User: The target is a cupin domain-containing protein from Flavobacteriales.

Target sequence: MKVKKNPKTQLLSEGKVFKNLKMMAEANTIGPKHLSVEESVLVILKGKAVLKINDKEYALEVGETKIIPGGIEHYLEIIEDTEAIHIMPVDNKIKILIE

Starting nanobody, numbered sequentially along the chain: QVQLQESGGGLVQAGGSLRLSCAASGRTFDVQSMGWFRQAPGKEREFVAAISAIGGSTYDADSVKGRFAISRDNAKNTVYLQMNSLKPEDTAVYYCAAEESVVYSLRAEFYDYWGQGTQVTVSS

A model of the two together, with the target as the first chain:
Amino acid sequence: MKVKKNPKTQLLSEGKVFKNLKMMAEANTIGPKHLSVEESVLVILKGKAVLKINDKEYALEVGETKIIPGGIEHYLEIIEDTEAIHIMPVDNKIKILIE
Amino acid sequence: QVQLQESGGGLVQAGGSLRLSCAASGRTFDVQSMGWFRQAPGKEREFVAAISAIGGSTYDADSVKGRFAISRDNAKNTVYLQMNSLKPEDTAVYYCAAEESVVYSLRAEFYDYWGQGTQVTVSS
């Protein structure tokens, strides 16, 4: 059973160029459709999720990294309780698309 | 266009408490992260606290950690700053800010909208 639920994020560290956020999401949830203005990197630390982007699906598992292109709508489907690091430029914006 | 209006400032004795409020206009409050900044006379504006648009994540500056708490009420389009255990060095004009991003920033330059500020004065 899949429930719409926003992931929790927490700033871990910030440098001059990059900031790093911890993302945590519960199994059997679907995150909101959103985009990142700039390209970013998602690193899976625990769990399993599916990235939905451009009508394609990409499985994301522990140890995998994913380049998330800037300016393109996407969302995550969370299969198992997932923890990830999201690396992005310090001036990046993440926007939720209101339908 | 977003307009932000702070309230709740005033004079308080050291050790006391105040709660600041920031009412936001517009239809996008639910997808905006919010922050509080402050500026004392002769100093640069400094970060105080921020809250994400989603997920309830907050971040407090080291100087206020454990004493201040940011929160938001999306039904009222309002963000709050609860200030406890106030010290004279907390004396400043406090500004509410909004960013068009669901994740917050620690740098004032990344915030898109600003209130006019509310004065907090902490006497010894």

Expert: Every statement about binding here rests on a predicted score for the interface, and the structures too are computed rather than measured.

User: What happens with leucine in place of Gly55 and aspartate in place of Ser57, both in the nanobody's CDR2?

Expert: The mutant is a better predicted binder and becomes the baseline. Gly55 only grazes the target, whereas leucine rests against its Asn6, Thr9 and Ile96, plausibly filling space that glycine leaves empty. Ser57 hydrogen-bonds to the backbone of target Thr9, and aspartate bonds to that residue while also lying against Gln10. In CDR1, Val31 loses its contacts as Phe29 and Gln32 gain some. Either mutation could be responsible for the improvement.

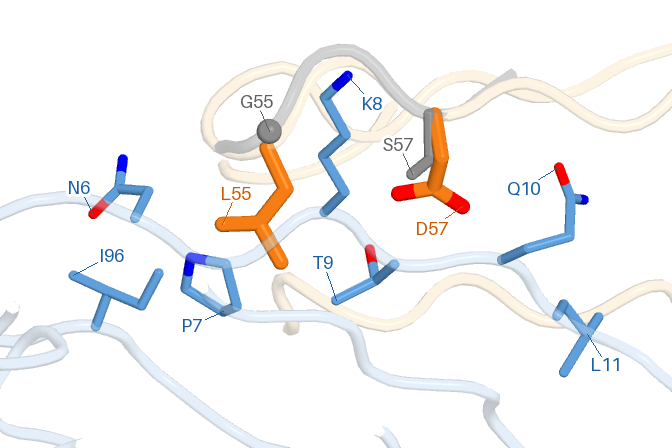
Leu55 and Asp57 near target Asn6, Thr9, Gln10 and Ile96, with old side chains gray, new ones orange and target residues blue. In every panel, a dashed line is a polar contact in that particular model; the description keeps to bonds found in a majority of the models.

User: What about tryptophan in place of Tyr104 and tyrosine in place of Arg107, in CDR3?

Expert: This one is far inferior by the score. In the baseline, Tyr104 leans on the target's Leu11, while Arg107 lies along its Glu14 and bonds to its Lys16 backbone. The mutant has no reliable pose, so any explanation is tentative, but a larger ring may fit poorly, and tyrosine removes a positive charge beside an acidic residue.

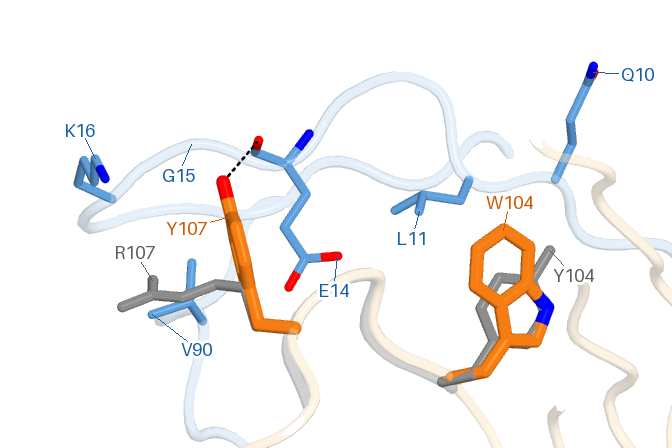
Trp104 and Tyr107 with target Leu11, Glu14 and Lys16.

User: And alanine in place of Val103, with valine in place of Leu106?

Expert: That gives a much poorer predicted binder. Both CDR3 positions keep their backbone hydrogen bonds, but the shorter side chains reach less of the target. Position 103 retains Ile94 while losing side-chain contact with Lys19 and Leu21, and position 106 lets go of Leu11. The likely cost is reduced hydrophobic burial.

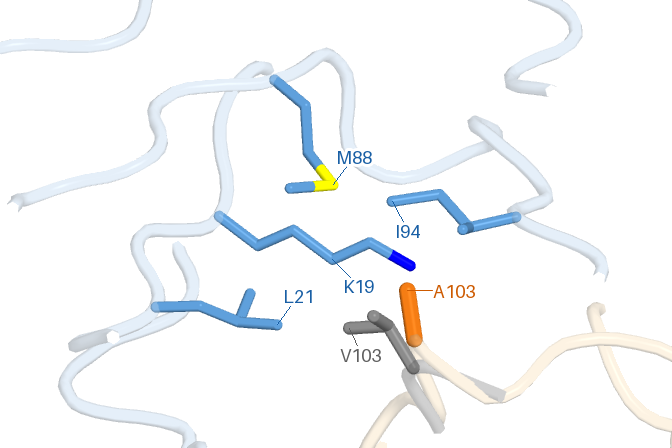
Ala103 with target Lys19, Leu21, Met88 and Ile94.

User: How does tyrosine in place of Val103 fare alongside lysine in place of Leu106?

Expert: By the score, it is far inferior. Tyrosine reaches the target's Thr9 and Met88 but gives up the backbone bond to Lys19. Lysine loses target Leu11 and hardly meets Glu14, despite their opposite charges. The nanobody's Thr58 also loses its bond to target Gln10, suggesting that the disturbance spreads to CDR2.

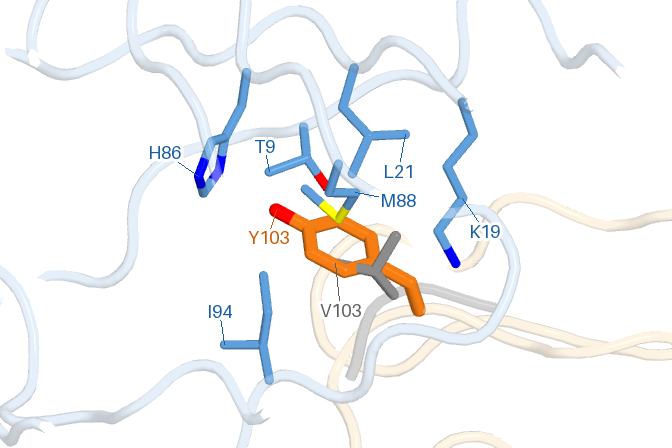
Tyr103 among target Thr9, Lys19, Leu21, Met88 and Ile94.

User: What comes of serine in place of Leu55 and leucine in place of Glu100?

Expert: The result is a far poorer predicted binder, with no dependable pose. Serine is probably too small and polar to cover the target's Asn6, Thr9 and Ile96 as Leu55 does. Glu100, in CDR3, only skims target Ile94 and Lys95, though its charge may suit that lysine.

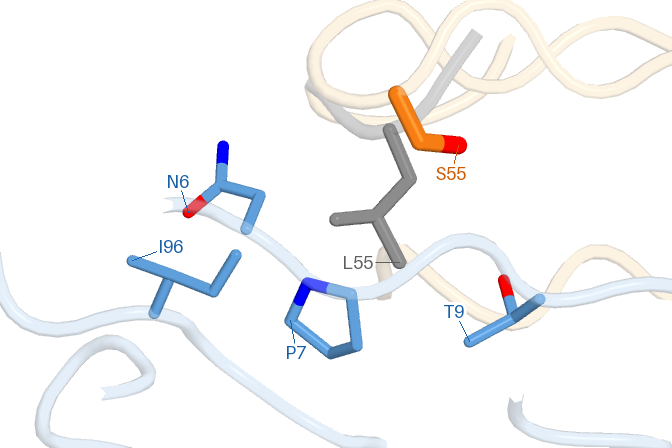
Ser55 near target Asn6, Thr9 and Ile96.

User: Suppose there is serine in place of Asp57 and tyrosine in place of Val103?

Expert: The mutant is inferior by the score, and by a wide margin. Serine still bonds to the target's Thr9 but no longer lies against Gln10. This time tyrosine keeps the Lys19 backbone bond and adds a hydrogen bond to target His34, while the nanobody's Asp112 forms a salt bridge with target Lys93. Those gains leave the drop largely unexplained: added contacts do not guarantee a better prediction.

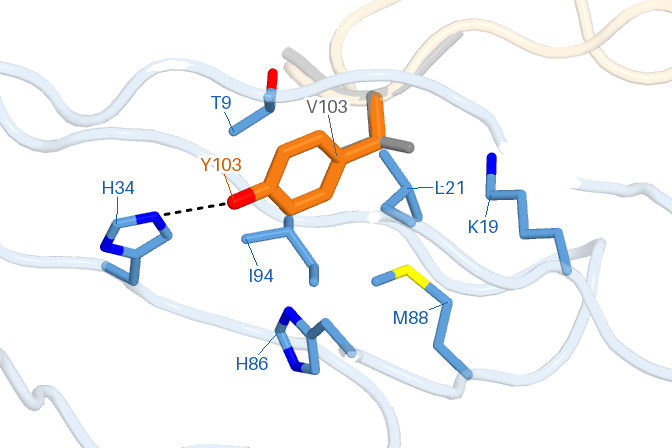
Tyr103 with target Lys19, Leu21, His34, Met88 and Ile94.

User: What about isoleucine in place of Asp57 and aspartate in place of Tyr104?

Expert: It is a much poorer predicted binder, and its placement is uncertain. Isoleucine's side chain cannot make Asp57's hydrogen bond to the target's Thr9. Aspartate puts a small, charged group where an aromatic ring meets the target's nonpolar Leu11. Either mismatch could matter.

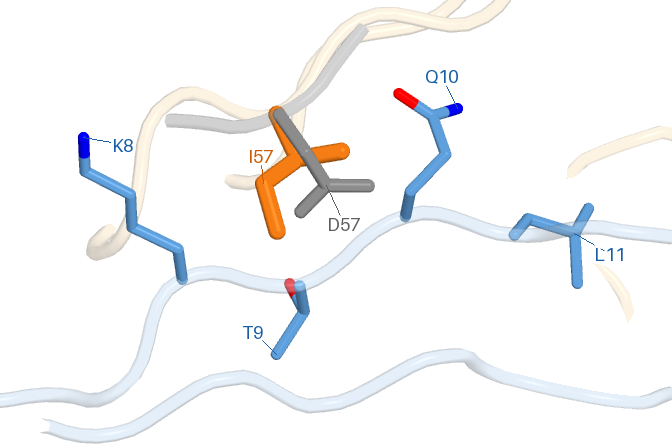
Ile57 near target Thr9 and Gln10, with the mutant laid onto the baseline's pose.

User: And leucine in place of Ile54, plus arginine in place of Ser105?

Expert: The score rates this pair far inferior, and the model offers no trustworthy pose. Ile54, in CDR2, rests on the target's Ile96, and leucine has the same size but different branching. Ser105, in CDR3, hydrogen-bonds to target Glu14. Arginine would complement that charge, but may be too long for the space.

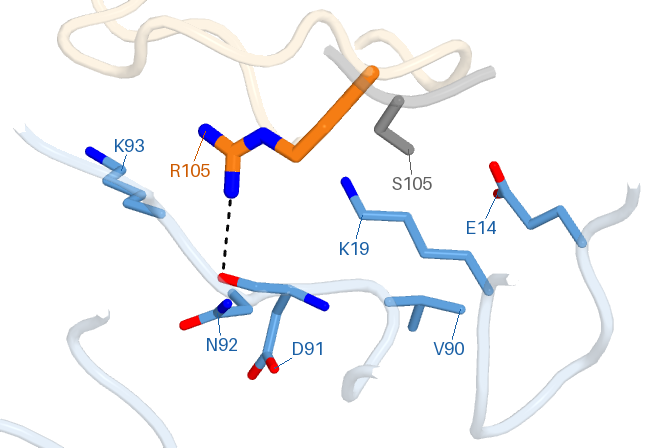
Arg105 with target Glu14, Lys19 and Lys93.

User: How about arginine in place of Phe29 and tyrosine in place of Asp112?

Expert: This mutant is a poorer predicted binder. Phe29, in CDR1, makes a hydrophobic contact with the target's Ile98, and Asp112, in CDR3, sits just within reach of its Lys93. Neither replacement finds a lasting partner. The nanobody gains a few contacts elsewhere, but its Leu55 slips off target Thr9 and its Asp57 off Gln10, which may contribute.

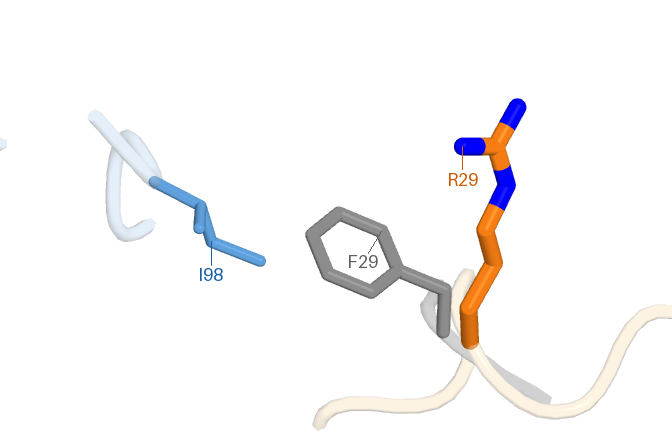
Arg29 near target Ile98.

User: What happens with tyrosine in place of Val102 and leucine in place of Phe110?

Expert: The mutant is superior by the score, so both CDR3 mutations join the baseline. Tyrosine preserves valine's backbone pairing with the target's Ile94 and its contact with Ile96, then extends to Leu21, Lys95 and His34, hydrogen-bonding to the histidine. A ring with a polar tip seems well suited to this mixed surface.

Leu110 keeps phenylalanine's contacts with target Val90, Asp91 and Lys93. Elsewhere, the nanobody's Val103 reaches target Met88, and its Asp112 forms a salt bridge with Lys93. The contacts point toward tyrosine, although no mutant tests it alone.

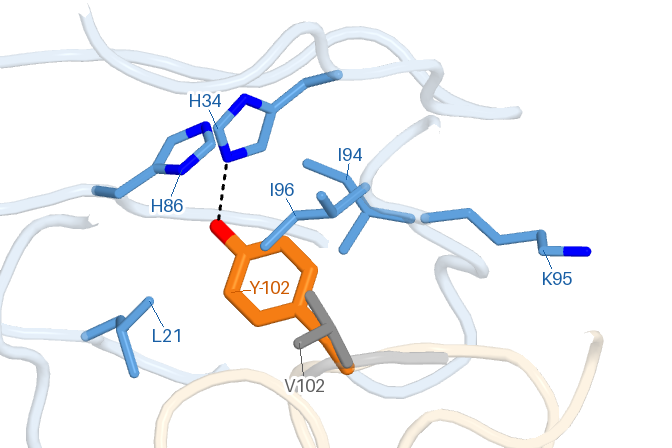
Tyr102 among target Leu21, His34, Ile94, Lys95 and Ile96.

User: What about leucine in place of Tyr102 and methionine in place of Val103?

Expert: That makes a far poorer predicted binder, which the model cannot place reliably. Leucine lacks the hydroxyl that can bond to the target's His34. Methionine is longer and more flexible than Val103, which nestles among target Lys19, Leu21, Met88 and Ile94. Hydrophobic character alone appears insufficient for this pair.

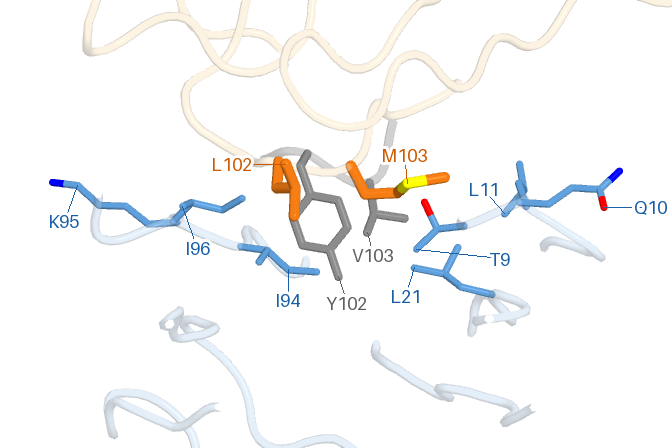
Leu102 and Met103 near target Leu21, Ile94, Lys95 and Ile96.

User: And methionine in place of Tyr59, with tryptophan in place of Tyr104?

Expert: By the score, the mutant is greatly inferior. Methionine, in CDR2, maintains Tyr59's contact with the target's Leu11. Tryptophan only brushes Leu11 and lacks Tyr104's backbone bond to target Lys19. CDR2 also loses contacts with target Thr9 and Gln10. Both mutants carrying Trp104 fare badly, which casts suspicion on the larger ring without isolating it.

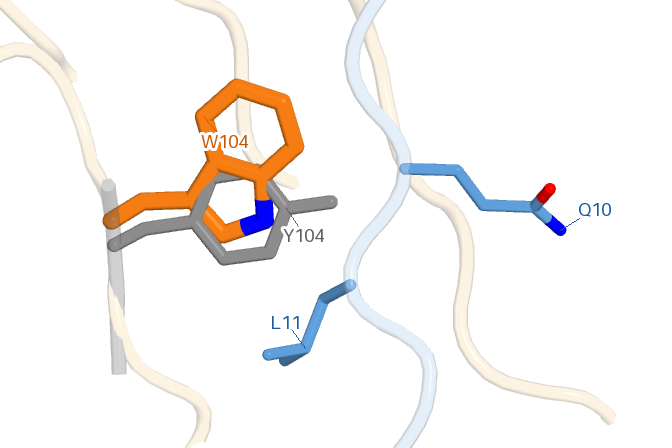
Trp104 beside target Gln10 and Leu11.

User: What follows from phenylalanine in place of Ser101 and tyrosine in place of Asp112?

Expert: A much poorer predicted binder results, and its pose shifts. Ser101, in CDR3, tucks against the target's Lys93 and bonds to its Ile94 backbone. Phenylalanine, bulky and without a hydroxyl, meets target Asp91 instead. Tyrosine gives up the Lys93 salt bridge, and the nanobody's Gln32 leaves target Lys95 and Ile96. Losing these polar anchors may explain the drop.

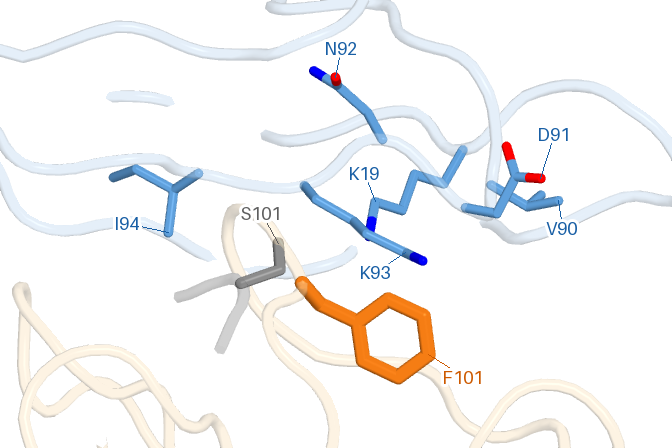
Phe101 near target Asp91, Lys93 and Ile94.

User: How does tyrosine in place of Val103 do with glycine in place of Leu106?

Expert: It is far inferior by the score, with no convincing pose. Glycine removes the side chain lying against the target's Leu11 and Glu14, and may make CDR3 floppier. Tyrosine at 103 has now fared badly with three different companion mutations, suggesting that this site prefers the compact valine.

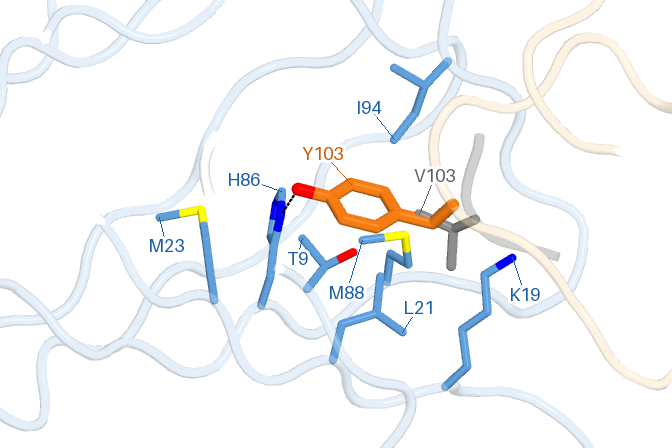
Tyr103 with target Lys19, Leu21, Met88 and Ile94.

User: What about glutamate in place of Leu55 and asparagine in place of Asp57?

Expert: Together they yield a far poorer predicted binder. Glutamate keeps none of leucine's steady contacts with the target's Asn6, Thr9 and Ile96. Asparagine still bonds to target Thr9, though it loses Gln10. Like the Ser55 mutant, this one is consistent with a preference for a nonpolar side chain at 55.

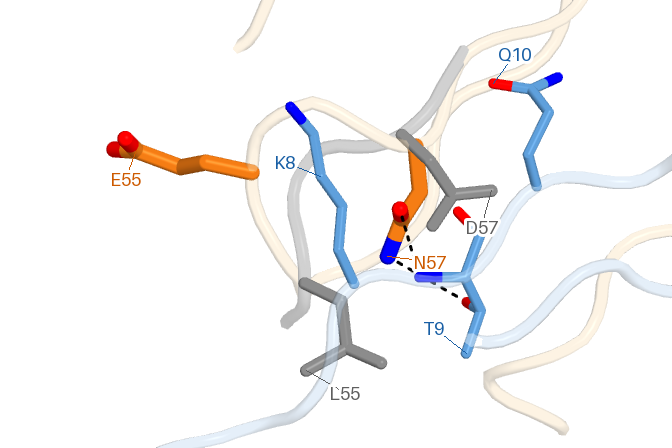
Glu55 and Asn57 near target Lys8, Thr9 and Gln10, with the baseline laid onto the mutant's pose.

User: And glycine in place of Ile54, with histidine in place of Thr58?

Expert: The score marks this mutant as far inferior. Ile54's contact with the target's Ile96 disappears, as does Thr58's backbone bond to its Gln10. The nanobody moves, leaving glycine faintly near target Leu11 and Glu14, and histidine near Lys93. Its Gln32 also disengages, so these CDR2 residues may help set the overall orientation.

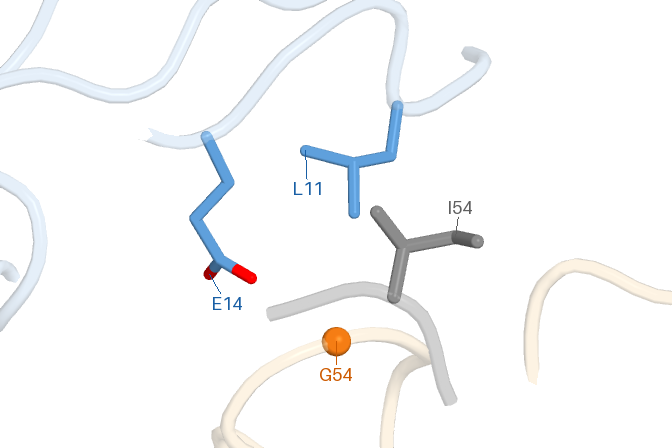
Gly54 near target Leu11 and Glu14, with the baseline laid onto the mutant's pose.

User: What happens with phenylalanine in place of Gln32 and lysine in place of Leu106?

Expert: This is a much poorer predicted binder. Gln32, in CDR1, lies against the target's Lys95 and Ile96 and bonds to the Ile96 backbone, while phenylalanine makes no stable contact. The nanobody's Leu55 also loses target Thr9 and Ile96. Here lysine preserves Leu106's contacts, so the visible damage points toward position 32, although the other Lys106 mutant also fares badly.

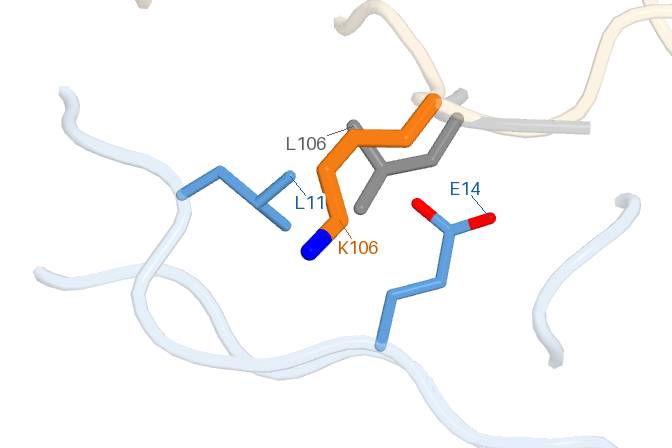
Lys106 beside target Leu11 and Glu14.

User: Which design is best overall?

Expert: The baseline carrying Leu55, Asp57, Tyr102 and Leu110 is best. It is far superior to the starting nanobody by the score, and its interface is confidently predicted.

Final sequence: QVQLQESGGGLVQAGGSLRLSCAASGRTFDVQSMGWFRQAPGKEREFVAAISAILGDTYDADSVKGRFAISRDNAKNTVYLQMNSLKPEDTAVYYCAAEESYVYSLRAELYDYWGQGTQVTVSS

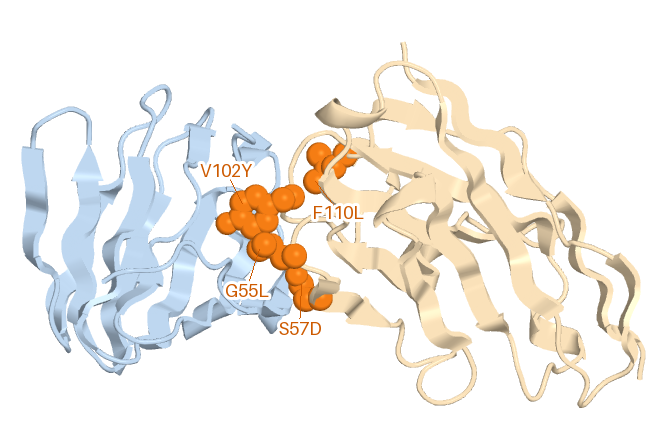
The whole final complex, with the target pale blue, the nanobody pale orange and side chains that differ from the start as orange spheres.

User: What does this target want from a binder?

Expert: The predictions favor a CDR3 that pairs its backbone with the target's Ile94 and Lys19 and fits closely around them. On the nanobody, that means a small hydrogen-bonding Ser101, a Tyr102 reaching target His34, and a compact Val103 against target Leu21 and Met88. Tyr104 and Leu106, with Tyr59 from CDR2, cover target Leu11. Position 110 accepts leucine or phenylalanine beside target Val90.

Around this core, they favor nonpolar Ile54 and Leu55 near the target's Ile96, with Gln32 bonding to its backbone, and Asp57 and Thr58 along its Thr9 and Gln10. Acidic Glu99 and Asp112 meet target Lys93, Asp30 meets Lys95, and Ser105 and Arg107 flank Glu14.

Since every mutant carries two mutations, the individual preferences are inferences. Still, the predictions argue against bulky replacements at 101 and 105, tryptophan or aspartate at 104, either shrinking or enlarging Val103, shortening or charging Leu106, polar side chains at 55, and giving up the hydrogen bond from Gln32.